Student: What surface does this minibinder cover on its target, a carrier domain-containing protein from Gammaproteobacteria?

The target sequence is: MSFERIIKEQIDELTDFDINKLVSDTLIEDIGLASLDFLSIQVNIKRELNIDVDLNALTEVQPRTYGDLLQFFREKYGDCAVSGRP

The starting binder is: SSEAQIRKRAELVKEVLKEGMPPEEIMKAFKTGAALVKADVKAHELLLEILEEEFEEEPDEDLEEFIKLLREFIEYLKKLQQ

Computed backbone of the complex, before any changes:
């Protein structure tokens, strides 16, 4: 998934989290993203996928895990199917 | 968050301001992050210090507006966390 790749790259760049241990049940609070880093995630998703992330909707779903975060993007924007870059 | 990582965030803020992102939209992203992870008041204060220094060296109206919003957000975070 294109947004998953972007988010993993951001986690790898911005935190010391071992992305090889990143699984669906990983708590967002354990990844080590700072609150400030969500700008970087939004910007990179806009730049690569041309998606304006609805941050109010993200806050409302209250994702707790990495899997919850990915599900938000899947449900809100689809699999970014046109960007699936086979 | 290390000082080097905060400097990267300062650079990103300046970059998106130059690209035309409104200061309010940048602040919304910070608020979203604070709703998902515990906001680090000291990290925001360091970001503010860095941006204020850069504003003094190279004044910019959009940066000035963002600095104002960031000050307000820091005060909100301090009240929330005591």
């Amino acid at each position: 998934m294109s947004f998953e790749r972007i988010i993993k790259e951001q986690i790898d760049e911005l935190t010391d989290f071992d992305i090889n241990k990143l699984v669906s049940d990983t708590l967002i609070e354990d990844i080590g993203l700072a609150s400030l880093d969500f700008l970087s995630i939004q910007v990179n998703i806009k730049r690569e996928l041309n998606i304006d992330v609805d941050l109010n909707a993200l806050t409302e779903v209250q994702p707790r895990t990495y899997g919850d975060l990915l599900q938000f993007f899947r449900e809100k924007y689809g699999d970014c199917a046109v960007s699936g870059r086979p | 968050s290390s000082e080097a990582q905060i400097r990267k965030r300062a650079e990103l803020v300046k970059e998106v301001l130059k690209e035309g992102m409104p200061p309010e939209e940048i602040m919304k992203a910070f608020k979203t992050g604070a709703a998902l992870v515990k906001a680090d008041v000291k990290a925001h204060e360091l970001l503010l210090e860095i941006l204020e220094e850069e504003f003094e060296e190279e004044p910019d109206e959009d940066l000035e507006e963002f600095i104002k919003l960031l000050r307000e957000f820091i005060e909100y975070l301090k009240k929330l966390q005591q």

Tutor: It covers a mostly helical patch where exposed hydrophobic side chains lie among polar and charged ones. Every structure and outcome here comes from computation, with nothing measured experimentally.

On binder helix 1, R9 forms a salt bridge with target D37, L12 and V16 rest on target L39 and V43 respectively, and E15 and E19 pair with target R47. Helix 2 lies across target L36, F38, L39, L55 and L58. Both chains have an L36, so I always mark target residues as such. Each trial starts from the baseline, the best design so far.

Student: Does the V37A variant outperform the starting design?

Tutor: No, it is predicted to underperform, so V37 stays. From the loop after helix 2, valine sits against target S35 and F38, whereas alanine only grazes target L33, A34 and F38. T32 gains a hydrogen bond to target T59, but that apparently cannot replace the cover valine gives the aromatic ring.

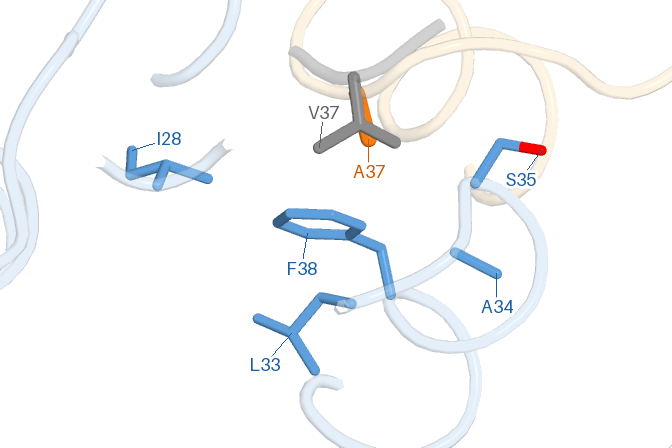
V37A near target S35 and F38, with the old side chain gray, the new one orange and target residues blue. The close-ups each come from a single predicted structure, whose polar contacts are dashed; some don't hold up in repeat predictions, and the text doesn't count them.

Student: Is V16A with G33P and L36Q a gain, a loss or neutral?

Tutor: A large predicted loss. In the baseline, V16 meets target V43, G33 lies close to target S35 and F38, and binder L36 nestles against target F38, L58 and P63. The variant cannot be placed reliably, so its contacts are unknown. Proline may distort helix 2 while the other substitutions remove hydrophobic surface.

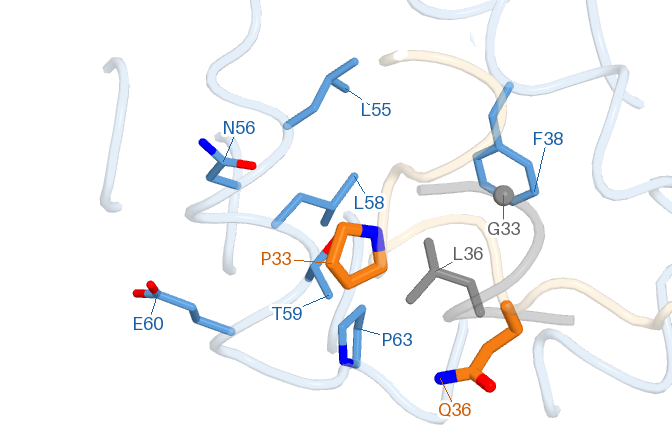
L36Q and G33P, with the variant laid onto the earlier pose, near target F38, L58 and P63.

Student: Do L12I, V16Q and A29M make a weaker or stronger partner?

Tutor: Weaker, the prediction suggests. L12 fits against target L39 and S40, and V16 against target V43, but their replacements make only glancing contacts. M29 still meets target L39, as alanine does. Looser packing along helix 1 is a plausible cause, though this trial isolates none of the three.

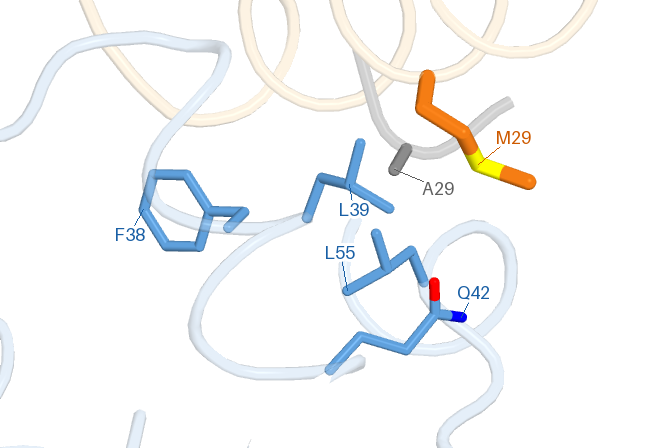
A29M beside target F38, L39, Q42 and L55.

Student: Can M21G with L36Q be regarded as beneficial?

Tutor: No, the pair is predicted to be detrimental. Glycine removes loop residue M21's light contact with target L39 and V43. Q36 still reaches target F38 and P63 but loses target L58. A polar amide probably suits that hydrophobic patch less than leucine, and glycine may also loosen the loop.

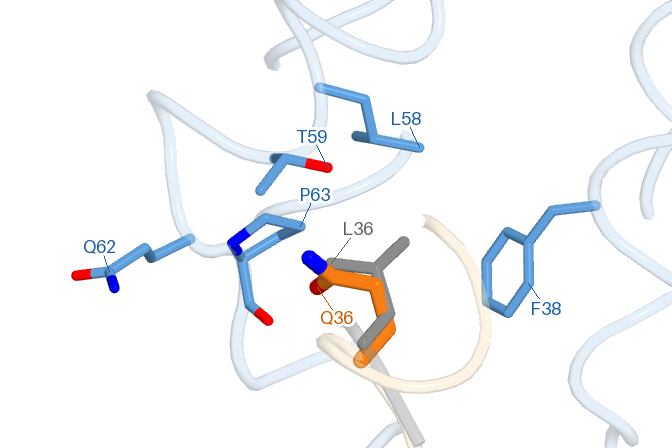
L36Q among target F38, L58 and P63.

Student: Does A29S outperform the baseline?

Tutor: Yes, it is predicted to, and it is carried forward. On helix 2, serine keeps alanine's packing against target L39 and adds hydrogen bonds to that residue's backbone and to target Q42. K28 also gains one to target N56. The small hydroxyl seems to satisfy nearby polar groups without crowding them.

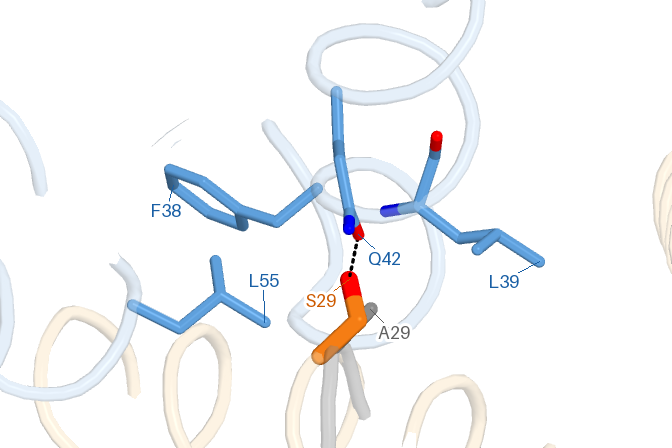
A29S beside target L39 and Q42.

Student: How would you label A39L: gain, loss or neutral?

Tutor: A computed loss. In the loop, alanine brushes target S35, while leucine finds no lasting partner. Q5 picks up target T15 and D16, but V16, I26 and K28 lose their packing against target V43, L39 and L55 respectively. The bulkier side chain may shift how the whole binder sits.

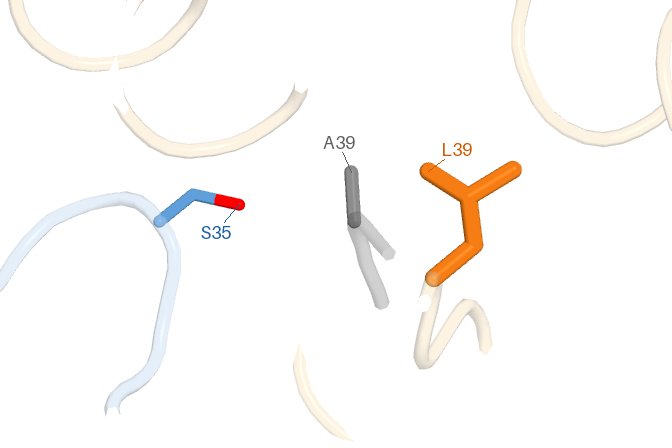
A39L near target S35.

Student: Is the variant with A39P and A43D a weaker or stronger partner?

Tutor: Stronger, by prediction, and both join the baseline. P39 skims target S35 as alanine does, and D43 on helix 3 adds a faint contact with target A34 to one with target L36. Elsewhere, E25 gains a hydrogen bond to target Q42, and L47 settles against target L36. Proline may stiffen the loop, or aspartate may steady the helix, but neither is tested alone.

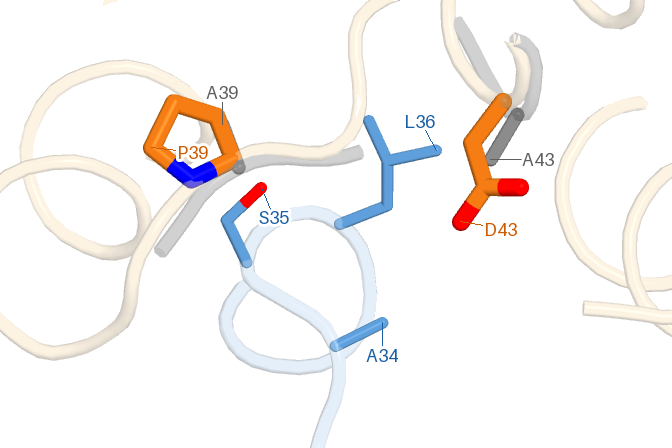
A43D and A39P near target A34, S35 and L36.

Student: Are R9H and L12F together beneficial?

Tutor: No, they are predicted to be inconsequential, and the baseline stands. H9 stays against target L36 and replaces the salt bridge to target D37 with packing and a hydrogen bond. F12 keeps leucine's contacts and adds target V43, which M21 now also presses against, while L47 loses its packing on target L36. These gains and losses may cancel.

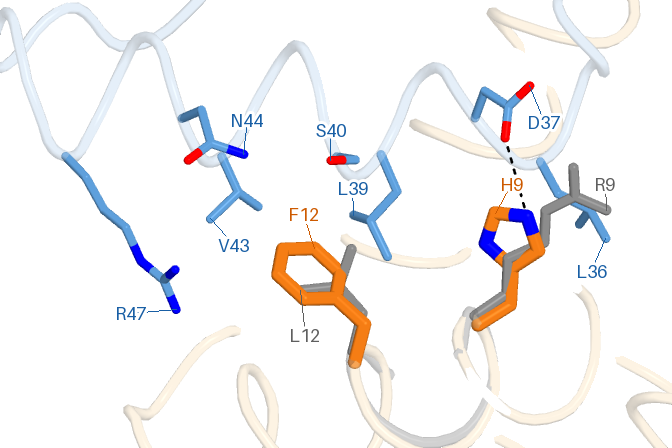
L12F and R9H along target L36, D37, L39, S40 and V43.

Student: Does F30Y do better than the baseline?

Tutor: No, it is predicted to do far worse. On helix 2, phenylalanine covers target L36 and L39, whereas tyrosine meets target S35 and L36. V16, E25 and I26 lose their contacts as Q5 gains others around target T15. The added hydroxyl probably fits poorly in this hydrophobic spot and displaces the binder.

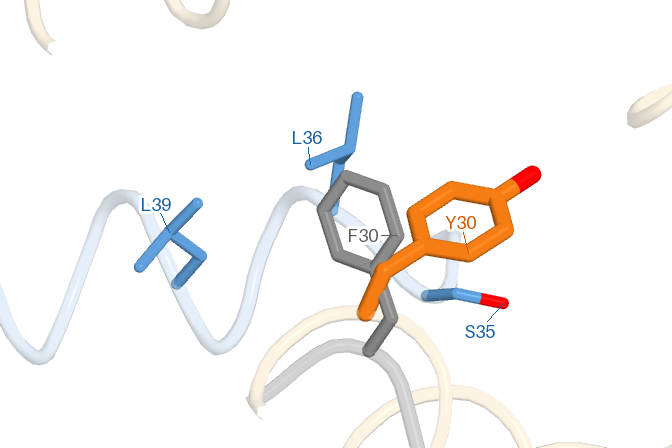
F30Y beside target S35, L36 and L39.

Student: Is K28R a gain, a loss or neutral?

Tutor: Neutral in the prediction, so the baseline keeps lysine. Both long, positively charged side chains reach from helix 2 to lie against target L55. Arginine lacks lysine's hydrogen bond to target N56 here, which suggests that this bond contributes little.

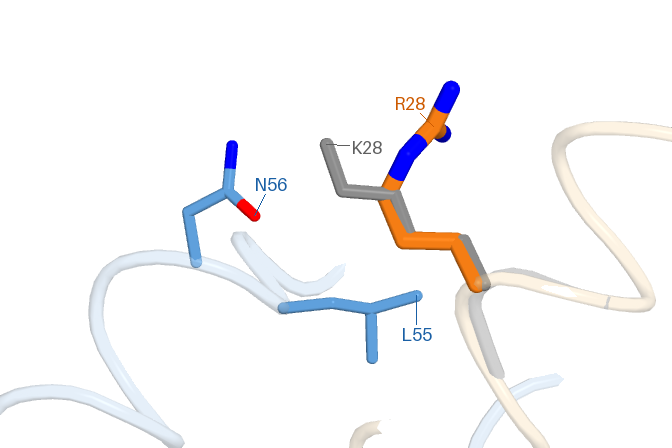
K28R beside target L55 and N56.

Student: Do I6L, M21V and A34R give a weaker or stronger partner?

Tutor: Much weaker, as modelled. Position 6 on helix 1 loses its slight contact with target L36, and position 21 no longer reaches target L39, Q42 or V43. R34 on helix 2 merely grazes target S35, like alanine. E25, I26 and K28 also lose contacts, suggesting that helix 2 shifts, though no single substitution can be blamed.

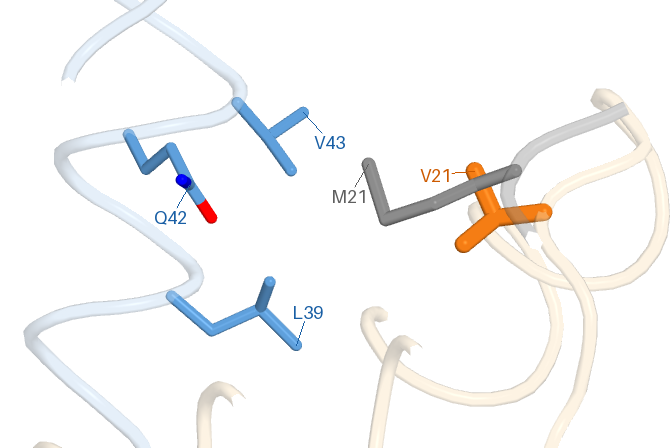
M21V near target L39, Q42 and V43.

Student: Can L77I be considered beneficial?

Tutor: No, its computed effect is negligible, and it is not kept. Neither side chain at this helix 4 position has a stable contact with the target. The hydrogen bond from E25 to target Q42 disappears, at no evident cost.

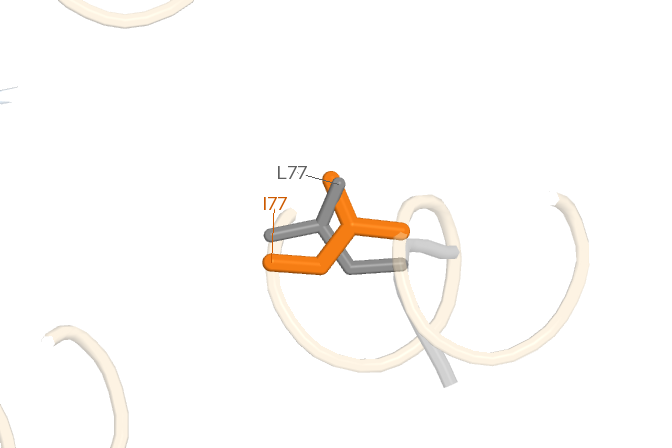
L77I, with no target residue close enough to draw.

Student: Does the variant with M21E, G33A and P39I outperform the baseline?

Tutor: No, it is predicted to underperform by a wide margin. A33 sits more firmly against target S35 and F38 than glycine does, but both loop positions lose their light contacts, and E25, I26 and K28 again lose partners. One closer contact can evidently accompany a poorer overall fit. The new charge, the added methyl or the missing proline could each contribute.

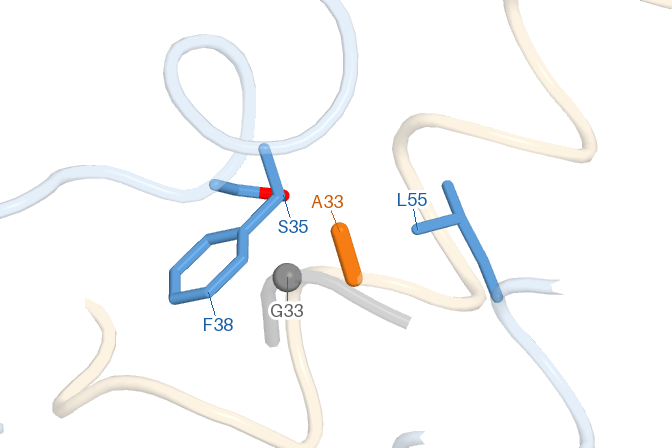
G33A beside target S35, F38 and L55.

Student: What label fits R9M with E25R and K28R?

Tutor: A predicted gain, and all three enter the baseline. M9 gives up the salt bridge to target D37 but covers target L39 as well as target L36. On helix 2, R25 keeps the hydrogen bond to target Q42, adds one to the backbone of target V53 and leans on target L55. R28 retains lysine's contacts. T32 gains a backbone hydrogen bond at target L55, while S29 loses its own at target L39. Since K28R alone is neutral, the other two are likelier contributors.

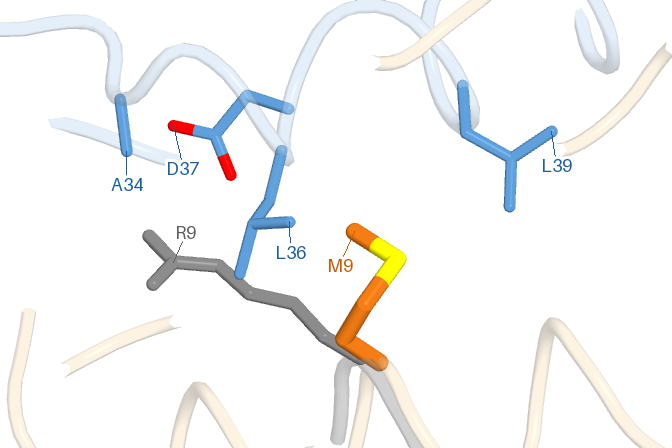
R9M beside target L36, D37 and L39.

Student: Is L80A a weaker or stronger partner?

Tutor: Apparently neither, going by the prediction, so L80 stays. This helix 4 position has no persistent target contact with either side chain, which probably explains why shortening it matters so little.

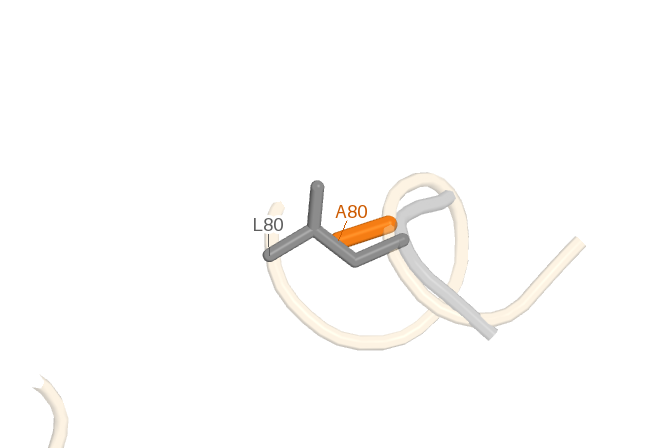
L80A, with no target residue near enough to show.

Student: Are I6K, R25I and L36G beneficial together?

Tutor: No, they are predicted to be severely detrimental. K6 moves against target L36, but I25 exchanges arginine's hydrogen bonds and packing for contact with target D54. G36 has no side chain to offer target F38, L58 and P63, and helix 1 changes partners too. Removing two anchors from helix 2 plausibly lets the binder slide.

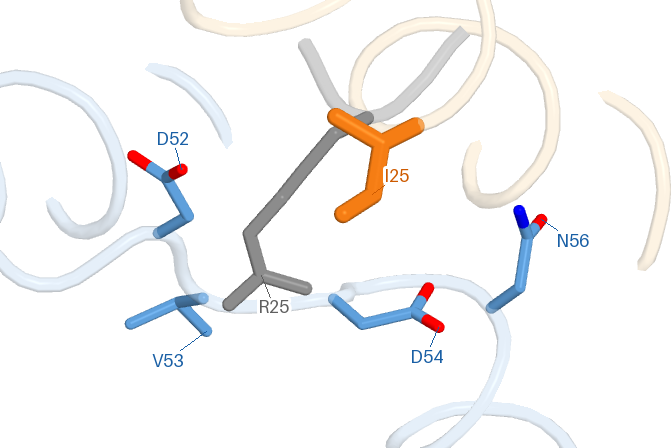
R25I, with the old binder laid onto the new pose, near target D52, V53, D54 and N56.

Student: Does L47Y outperform the baseline?

Tutor: No, its modelled binding is far poorer. From helix 3, tyrosine presses on target L36, which leucine only brushes in this baseline. However, M9 loses that same residue, and the hydrogen bonds from Q5 to target L14 and from R25 to target Q42 disappear. The larger ring may wedge the surfaces apart.

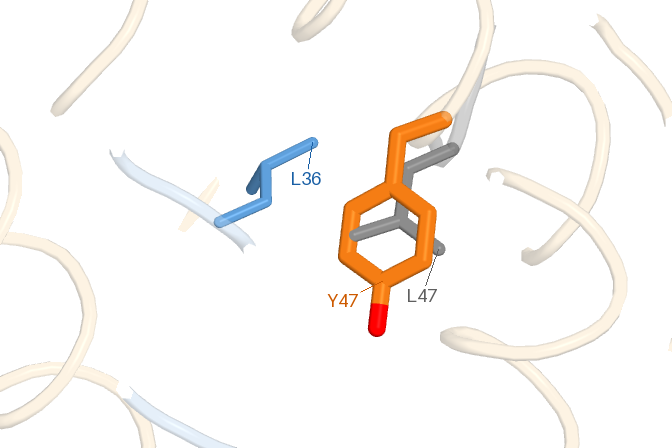
L47Y beside target L36.

Student: Is M9W with A35E a gain, a loss or neutral?

Tutor: A predicted loss. W9 keeps target L36, trades target L39 for target A34 and hydrogen-bonds to target D37. E35 on helix 2 sits closer against target T59 than alanine does. Yet R25 loses its bond to target Q42, and binder L36 comes off target L58, so the added bulk may disturb contacts farther away.

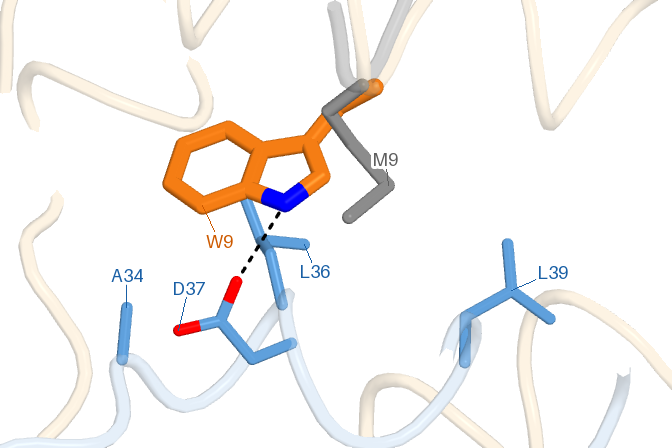
M9W among target A34, L36, D37 and L39.

Student: Do M9S, E19Y and A34S make a weaker or stronger partner?

Tutor: Weaker, it appears from the prediction. S9 only skims target L36, where methionine covers two leucines. Y19 on helix 1 cannot keep glutamate's salt bridge to target R47, and R25 slips off target L55. S34, like alanine, hardly meets target S35. Lost packing and lost charge pairing could both matter.

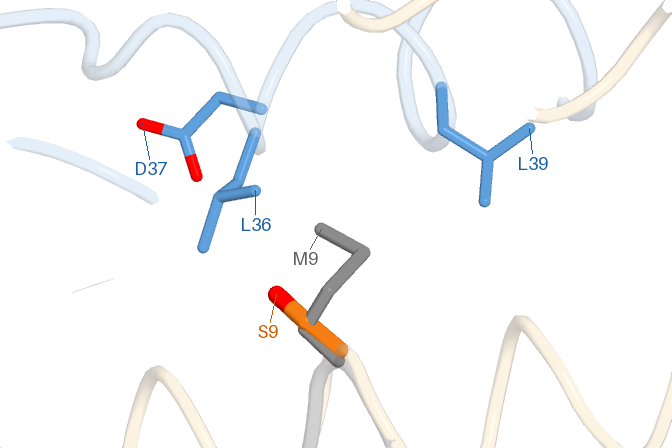
M9S near target L36, D37 and L39.

Student: Which design is best overall?

Tutor: The one carrying R9M, E25R, K28R, A29S, A39P and A43D. It is predicted to bind far better than the start, with a confidently modelled interface.

Its sequence is: SSEAQIRKMAELVKEVLKEGMPPERIMRSFKTGAALVKPDVKDHELLLEILEEEFEEEPDEDLEEFIKLLREFIEYLKKLQQ

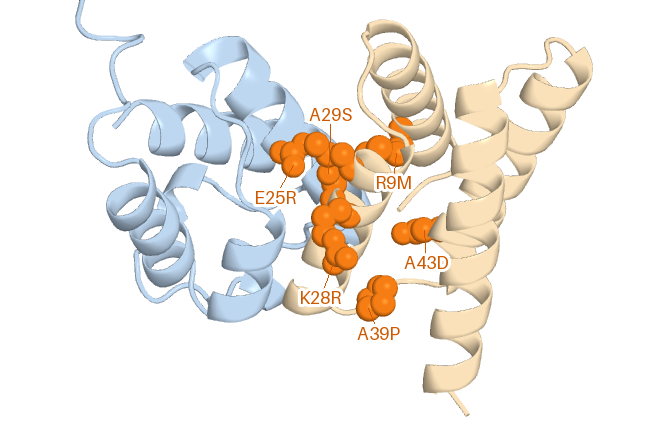
The whole final complex, with the target pale blue, the binder pale orange and side chains that differ from the start as orange spheres.

Student: What does this target want from a binder?

Tutor: The predictions favor closely fitted hydrophobic side chains at the centre. M9, L12, I26 and F30 cover the patch formed by target L36 and L39, and V16 meets target V43. Binder L36 and V37 flank target F38, with the leucine extending to target L58 and P63.

Around that centre, they favor matched polar groups: a small hydroxyl at 29 for target Q42, threonine at 32 for target T59, and glutamates at 15 and 19 for target R47. Long, basic side chains at 25 and 28 can lie on target L55 while forming hydrogen bonds. Among the retained substitutions, only A29S shows a benefit alone, so the others are supported as combinations.

The predictions argue against tyrosine at 30 or 47, leucine at 39 and alanine at 37. Replacing V16, M21 or binder L36 also fares poorly, though always alongside other substitutions. Overall, they favor new contacts that leave the central packing in place.